The target was a thioredoxin-dependent peroxiredoxin from Bacteroidota.

Target sequence: MNTLKKGDKAPDFKVNDQDGNSINSEDYKGKKWIVFFYPKASTPGCTAEACNLRDNYEELQKQGYELVGVSADSEKRQKNFKEKYKLPFPLLADENKEVINAFGVWGPKKFMGREFDGIHRTTFVIDETGTIVRVIDKVKTKDHAAQILD

Starting nanobody (VHH), numbered sequentially along the chain: EVQLVESGGGLVQPGGSLRLSCAASGFEFDDVNMGWFRQAPGQEREFVALILAYTGSTDYSDSARGRFTISRDNAKNTVYLQMNSLKPEDTGVYFCAAQDADVTGTSDKYIYWGQGTQVTVSS

Computed backbone of the complex, before any changes:
């Protein structure tokens, strides 16, 4: 698994959000932004993470950050997730794993000594030049905004 | 509190079939990887089958592959093990196991176990 690291350039991508709108990575050039990857929309862990970011959204915006969530869920599932929990940021429906693979967060996980592939819950903080300045790969779902703001 | 309750065990002749069920409560079942293990008298507990949260992907031990099928019904918070072509060496106590799918890497600290159900394959 070749996860992007601090100093790497954020990859180019063009993927639909929850409403079918094409989200182009070019739109974030000149902006600070946060991309967070989660395994599955509307599950308890992913809900805790997204709701924590929602609850701290004003502070993240004061620090100049745009937020984007990404999973391999369909547009419909992302839309239901966003609406149910009133999430104020776009959720990318990355069904083909274009963004997931470009950031290198699809890879081996373990359960009871057996390996399988999945999305590793990971957050990237990206500066105005498109450079990754932070990677958080040990996400505290109920305290994630604090991890970013630290 | 987490509870895992196995059922469906019993005495069966070689070549027979059994379907085990494990009813789970006390956690968000959709976020949980599920598995089956077994323990024969005087033996270590051994892996039989698993089914992952989210994807539903499965894996089996060499002895189970082709004979056993694990499945899950998230609406009923239940995991099943269909056991076909049973052999005397399949005899043992079968345990349901659960782990939160968000616990990744090398951690096995959050594995919950049921009490087990006896399977006996004998003439």
């Amino acid at each position: 698994m070749n996860t992007l690291k601090k100093g790497d350039k954020a990859p180019d991508f063009k993927v639909n959000d929850q409403d079918g709108n094409s989200i182009n990575s070019e739109d974030y050039k000149g902006k600070k932004w946060i991309v967070f990857f989660y395994p599955k929309a509307s599950t308890p862990g992913c809900t805790a993470e997204a709701c924590n970011l929602r609850d701290n959204y004003e502070e993240l915006q004061k620090q100049g950050y745009e937020l984007v969530g990404v999973s391999a869920d369909s547009e419909k599932r992302q839309k239901n997730f966003k609406e149910k929990y009133k999430l104020p940021f776009p959720l990318l429906a990355d069904e083909n794993k274009e963004v997931i693979n470009a950031f290198g967060v699809w890879g081996p996980k373990k359960f009871m000594g057996r390996e399988f592939d999945g999305i590793h819950r990971t957050t990237f903080v990206i500066d105005e030049t498109g450079t990754i300045v932070r990677v958080i790969d040990k996400v505290k779902t109920k305290d994630h905004a604090a991890q970013i703001l630290d | 509190e987490v509870q895992l309750v196995e059922s469906g065990g019993g005495l069966v002749q070689p070549g027979g079939s059994l379907r085990l069920s494990c009813a789970a409560s006390g956690f968000e079942f959709d976020d949980v990887n599920m598995g089956w293990f077994r323990q024969a008298p005087g033996q270590e507990r051994e892996f039989v089958a698993l089914i992952l949260a989210y994807t539903g992907s499965t894996d089996y031990s060499d002895s189970a592959r082709g004979r056993f099928t694990i499945s899950r019904d998230n609406a009923k918070n239940t995991v099943y093990l269909q056991m076909n072509s049973l052999k005397p060496e399949d005899t043992g106590v079968y345990f349901c196991a659960a782990q939160d799918a968000d616990v990744t890497g090398t951690s096995d600290k959050y594995i919950y176990w049921g009490q087990g159900t006896q399977v006996t394959v004998s003439s």

All structures and outcomes were computational predictions, and nothing was measured in the laboratory.

## Variant 1

With M34V+S57R+Q99R, the predicted affinity of the binder for the target rose. In CDR3, Arg99 kept the packing that Gln99 had made on target Phe111 and added a hydrogen bond to the backbone of target Lys110. In CDR2, Ser57 had made no lasting contact, whereas the longer Arg57 lay against target Phe116. CDR1 residue 34 only grazed target Phe111 in either form. The reach of the arginines plausibly helped, although no mutation was isolated. This variant became the running best.

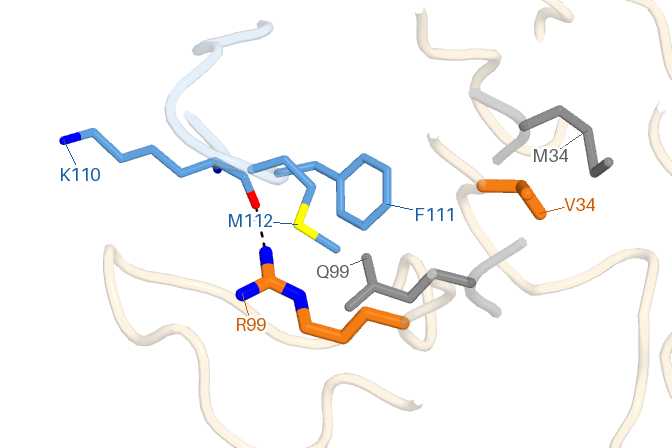
Q99R and M34V beside target Lys110, Phe111 and Met112, with old side chains in gray, new ones in orange and target residues in blue. Dashes in these pictures mark polar contacts in a single prediction; the text counts only contacts that most of the models share.

## Variant 2

For D59E+D102K, predicted binding was greatly weakened relative to the running best. CDR2 Asp59 had formed a salt bridge with target Arg114, and CDR3 Asp102 another with target Arg121. The variant could not be placed reliably on the target. Glutamate preserved the first charge, but lysine put a positive charge opposite an arginine, making D102K the likelier cause. Neither mutation was kept.

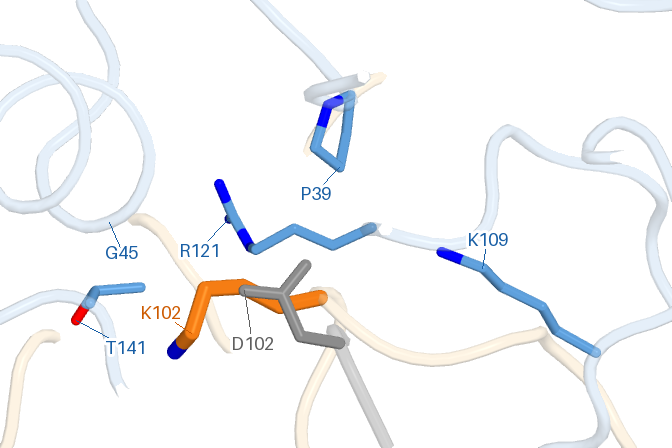
D102K, overlaid on the earlier design's pose, with target Lys109 and Arg121 among the residues shown.

## Variant 3

The predicted binding outlook for L50Y+A98F+D102W was strongly negative. CDR2 Leu50 had rested against target Phe111, Arg114 and Phe116, Asp102 had paired with target Arg121, and CDR3 Ala98 had made no consistent contact. No dependable binding mode remained. Crowding by the aromatic rings or loss of the salt bridge could have been responsible, and the variant was discarded.

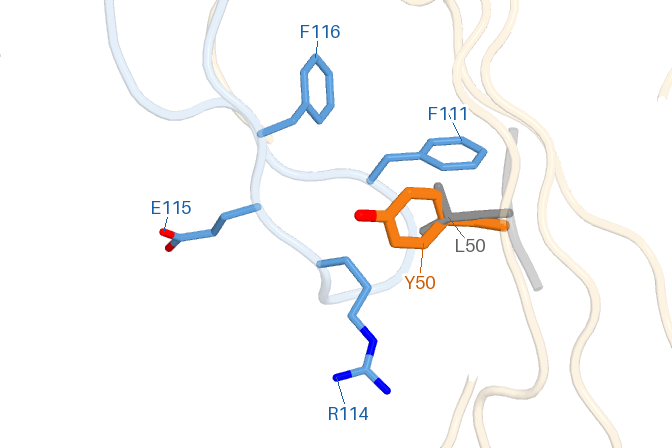
L50Y with target Phe111, Arg114, Glu115 and Phe116.

## Variant 4

The predictions marked A101G as a loser for binding, by a wide margin. CDR3 Ala101 had only brushed target Lys109, yet removing its methyl group left the complex without a well-defined arrangement. So light a contact did not explain the loss. Glycine may instead have loosened the loop that presented Asp102 to the target. Ala101 was retained.

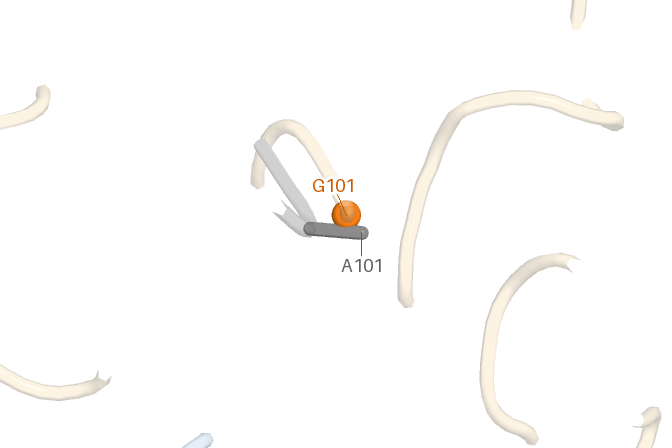
A101G, with no target residue near enough to be drawn.

## Variant 5

With V34M+V103L+T104V, predicted affinity fell sharply. Val34 had lightly touched target Phe111, CDR3 Thr104 had grazed target Lys109 and His120, and Val103 had made no persistent contact. The variant had no reliable placement, and these marginal contacts neither explained the loss nor singled out a mutation. The running best was unchanged.

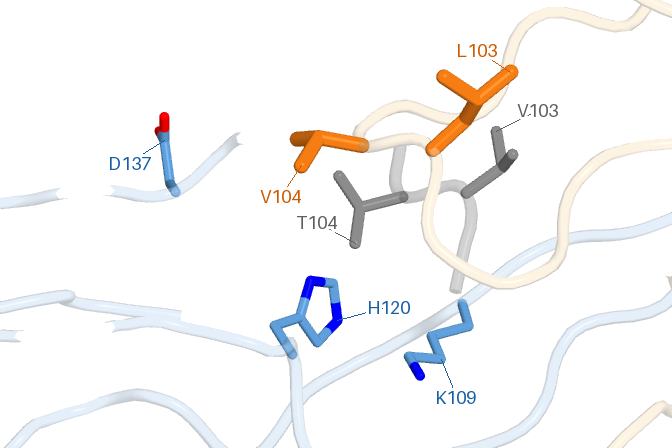
T104V and V103L with target Lys109, His120 and Asp137.

## Variant 6

For I111V, computed binding was weakened relative to the running best. Binder Ile111, in CDR3, had packed against target Met112. The smaller valine touched both target Phe111 and Met112, and binder Asp102 gained packing against target Arg121. The contacts therefore did not account for the decline, and the mutation was dropped.

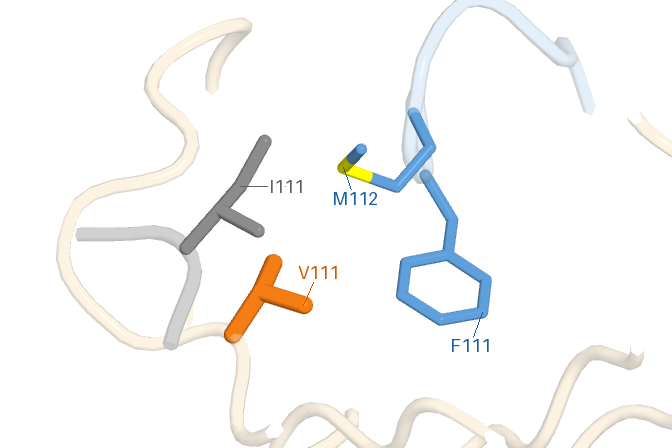
Binder mutation I111V beside target Phe111 and Met112.

## Variant 7

The modelled binding outlook for V34M+R57S was negative. These reversions left Q99R as the only change from the start. Ser57 gave up the arginine's contact with target Phe116, while residue 34 still only skimmed target Phe111. At target Met112, binder Phe47 gained a contact and binder Ile111 lost one. At least one of Val34 and Arg57 was thus contributing, more plausibly Arg57, since arginine can lie along an aromatic ring. Both were retained.

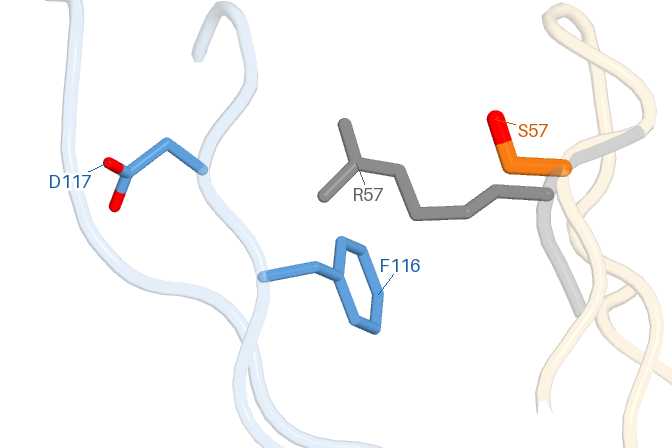
R57S with target Phe116 and Asp117.

## Variant 8

G35M came out as a heavy loser for predicted binding. CDR1 Gly35 had sat just within reach of target Phe111, and with methionine no convincing complex emerged. The position probably offered little room for a side chain, whether against the target or within the nanobody. The mutation was rejected.

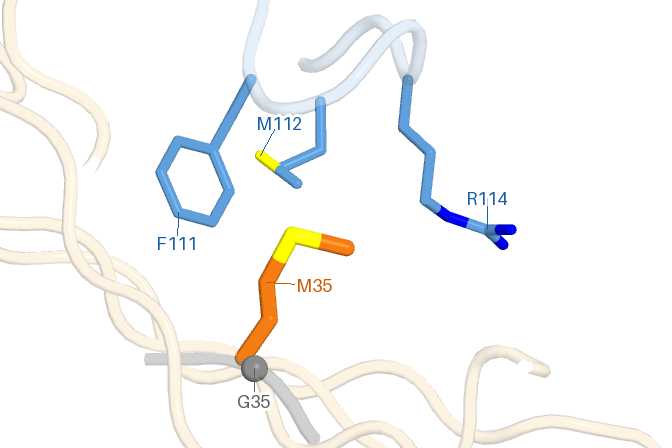
G35M with target Phe111, Met112 and Arg114.

## Variant 9

With D30Y+L52I+Y54I, the expected affinity dropped steeply. CDR1 Asp30 had rested on target Pro44. In CDR2, Leu52 had contacted target Phe116, and Tyr54 had covered target Pro39, Lys40 and Thr43. The variant's position on the target was uncertain. The β-branched isoleucines may have fitted these surfaces poorly, or Tyr30 may have been too bulky. None of the mutations was carried forward.

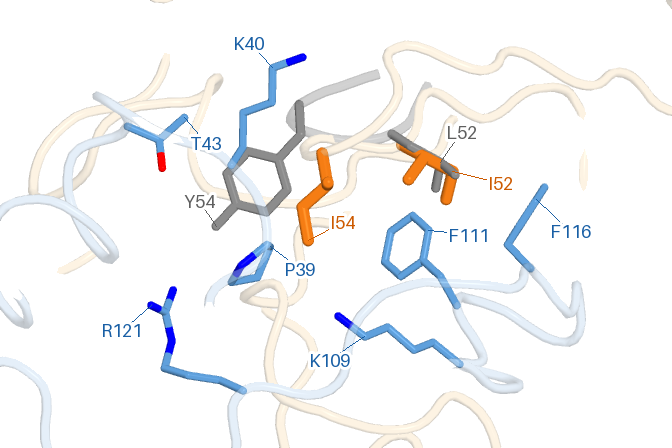
Y54I and L52I, overlaid on the earlier design's pose, near target Pro39, Lys40, Thr43 and Phe116.

## Variant 10

For D30Y+Y54A, the prediction was much weaker binding than the running best. Alanine removed the ring that had lain across target Pro39, Lys40 and Thr43, and tyrosine again replaced the small acidic residue beside target Pro44. No trustworthy pose was obtained. Because this variant and the previous one shared D30Y and both lacked Tyr54, the two effects could not be separated. The running best stood.

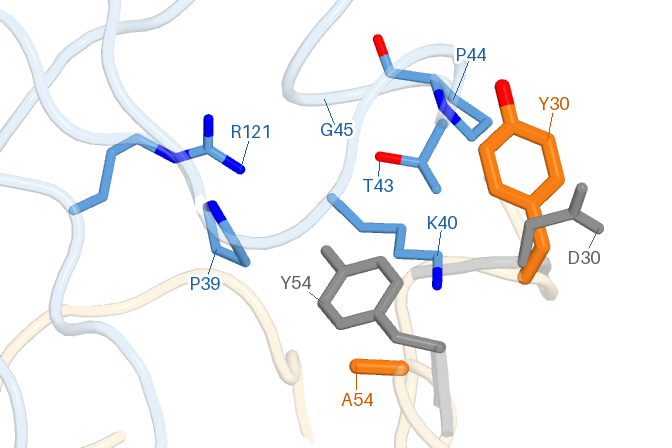
Y54A and D30Y, overlaid on the earlier design's pose, near target Pro39, Lys40, Thr43 and Pro44.

## Variant 11

The computed binding outlook for D31N+Y54D was unfavorable. CDR1 Asp31 had contacted target Pro44 and hydrogen-bonded to the backbone of target Gly45, whereas Asn31 merely touched Gly45. Asp54 kept the contact with target Pro39 but traded those with Lys40 and Thr43 for a salt bridge to target Lys109. Binder Glu28 also left target Pro44 to pair with target Lys142. The new salt bridges apparently did not repay the lost packing and hydrogen bond, and the variant was set aside.

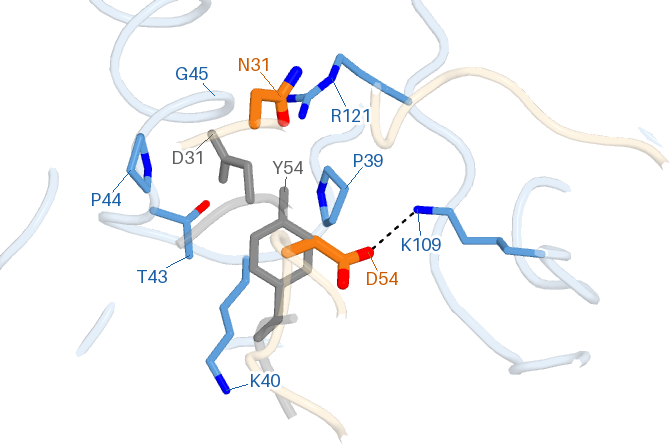
Y54D and D31N with target Pro39, Lys40, Thr43, Pro44, Gly45 and Lys109.

## Variant 12

The predictions made T104V+T106D a winner for binding. Where Thr104 had only grazed target Lys109 and His120, Val104 packed against His120 and formed a backbone-to-backbone hydrogen bond with target Lys110. Asp106 preserved the threonine's contact with Lys110 and added hydrogen bonds to the backbone of target Met112 and Gly113. The backbone of binder Tyr60 also regained its original hydrogen bond to target Arg114.

Valine favors extended backbones and aspartate readily accepts hydrogen bonds from amides, so the pair may have aligned CDR3 with this target strand. The result also suggested that T104V alone had not caused the loss in variant 5. Both mutations entered the running best.

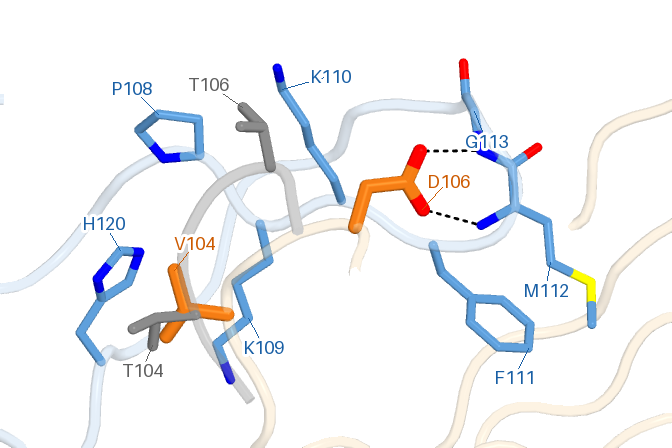
T104V and T106D along target residues Pro108 to Gly113, with target His120.

## Variant 13

With V104Q+D106F, predicted affinity fell by a large margin. Gln104 lost the backbone hydrogen bond to target Lys110 and only skimmed target His120 and Asp137. Phe106 still lay against Lys110, but its side chain could not hydrogen-bond to target Met112 or Gly113. The backbone of binder Ala101 also lost a hydrogen bond to target Lys109, consistent with CDR3 loosening from the strand. Val104 and Asp106 were retained.

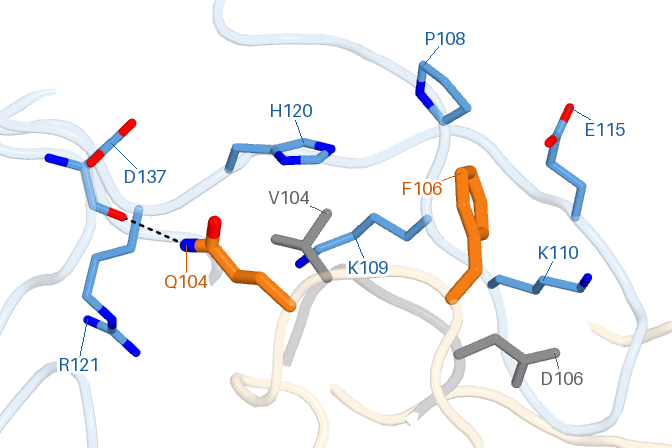
D106F and V104Q near target Lys109, Lys110, His120 and Asp137.

## Variant 14

For N33S+G35P, modelled binding was severely weakened relative to the running best. CDR1 Asn33 had packed against target Phe111, and Gly35 had lightly touched target Phe111 and Met112. No binding mode could be assigned with confidence. Serine may have been too short to reach the ring, while proline may have crowded the site or distorted the binder's backbone. The pair was not adopted.

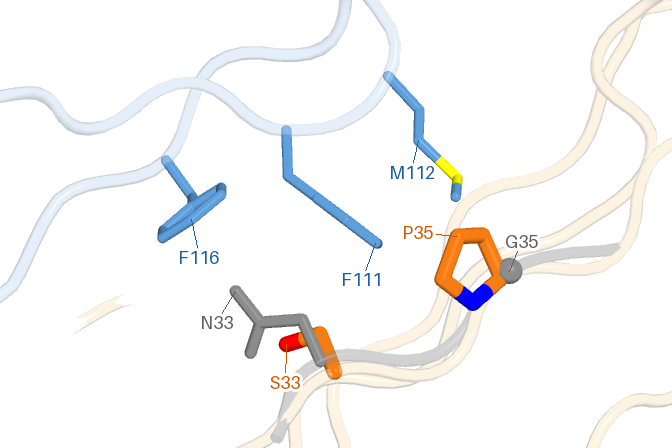
N33S and G35P, overlaid on the earlier design's pose, with target Phe111, Met112 and Phe116.

## Variant 15

The predicted binding outlook for I111F was positive. By this stage binder Ile111 had no stable contact with the target, and the phenylalanine made none either. Elsewhere, binder Leu50 gained packing on target Met112 and Phe116, and binder Tyr110 on target Phe111. The benefit was probably indirect, with the larger side chain supporting the surrounding binding surface, which would also fit the earlier decline with valine. This variant became the running best.

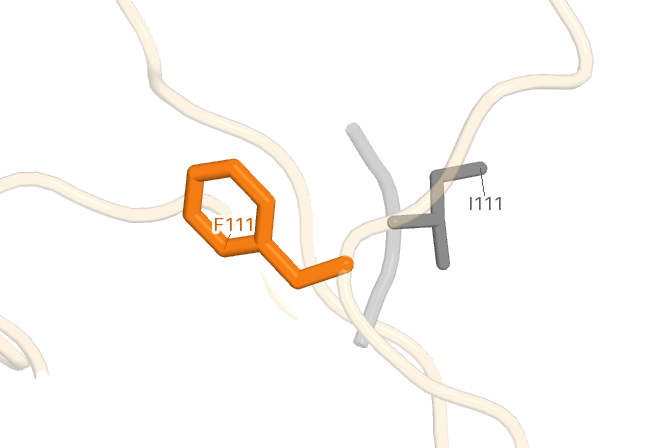
Binder mutation I111F, with no target residue close enough to be shown.

## Variant 16

D108A was judged about neutral for predicted binding. Neither side chain at this CDR3 position engaged the target consistently. Binder Tyr110 lost its contacts with target Phe111 and Met112, while binder Asp106 and Phe111 both gained contact with target Phe111, and Asp106 gained a hydrogen bond to the backbone of target Met112. These shifts may have roughly cancelled, and the mutation was not kept.

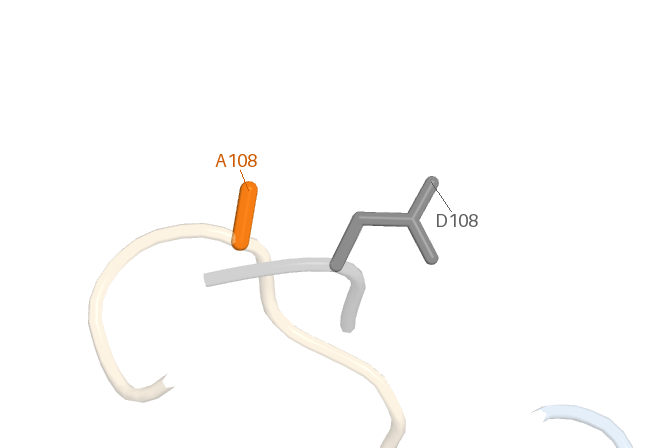
D108A, with no target residue within drawing distance.

## Variant 17

With G35D, computed affinity fell drastically. Gly35 had lain at the edge of contact with target Phe111 and Met112, and the variant could not be positioned reliably. A carboxylate would be costly to bury beside these nonpolar residues, but the losses in the methionine and proline variants suggested lack of space as the common cause. Gly35 was retained.

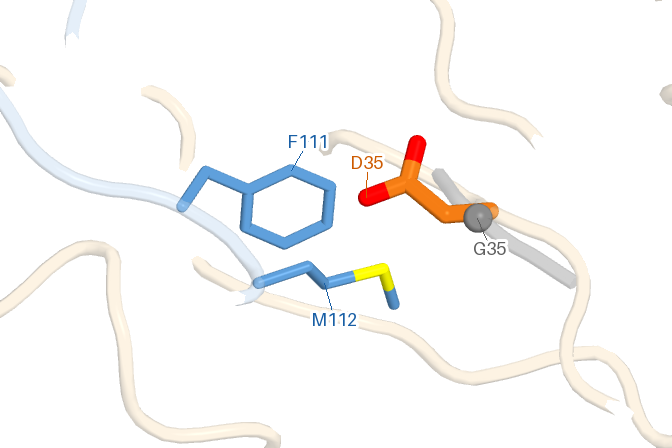
G35D, overlaid on the earlier design's pose, with target Phe111 and Met112.

## Final design and target preferences

The best design overall was variant 15, which carried M34V+S57R+Q99R+T104V+T106D+I111F. It had a confidently modelled interface and was predicted to bind far better than the starting nanobody.

Final sequence: EVQLVESGGGLVQPGGSLRLSCAASGFEFDDVNVGWFRQAPGQEREFVALILAYTGRTDYSDSARGRFTISRDNAKNTVYLQMNSLKPEDTGVYFCAARDADVVGDSDKYFYWGQGTQVTVSS

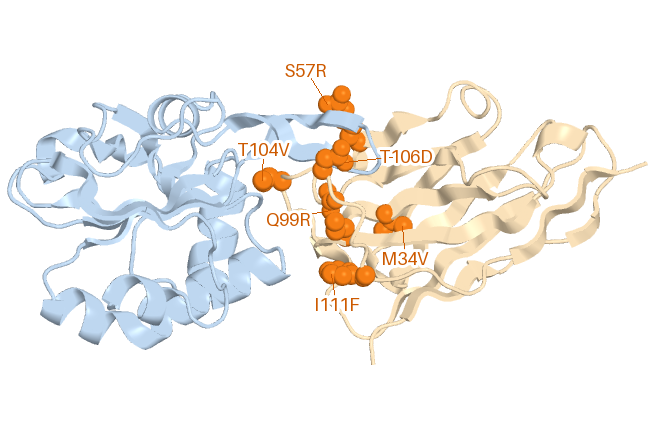
The whole final complex, with the target in pale blue, the binder in pale orange and side chains that differ from the start as orange spheres.

The predictions favored a binder that enclosed target Phe111, Met112 and Phe116 with nonpolar and aromatic side chains (binder Phe37, Phe47, Leu50, Leu52 and Tyr110), supplemented by Asn33 and long arginines at 57 and 99. Around this patch, they favored acidic residues at binder positions 59 and 102, opposite target Arg114 and Arg121. The target surface from Pro39 to Gly45 was best served by the binder's original Glu28, Asp30, Asp31 and aromatic Tyr54.

In CDR3, the preferred design hydrogen-bonded to target Lys109 and Lys110 through Arg99 and the backbones of Ala101 and Val104. Valine at 104 and aspartate at 106 were favored as a pair, although Asp106 retained only its packing on target Lys110 in the final model. At binder position 111, phenylalanine was preferred to isoleucine, and isoleucine to valine.

Among single mutations, the predictions argued most strongly against adding a side chain at binder Gly35 or placing glycine at 101, even though both positions had only slight side-chain access to the target. Less certainly, because the mutations came in groups, they disfavored removing the negative charge at binder position 102, replacing Tyr54, and introducing bulky aromatics at 30, 50, 98 or 106.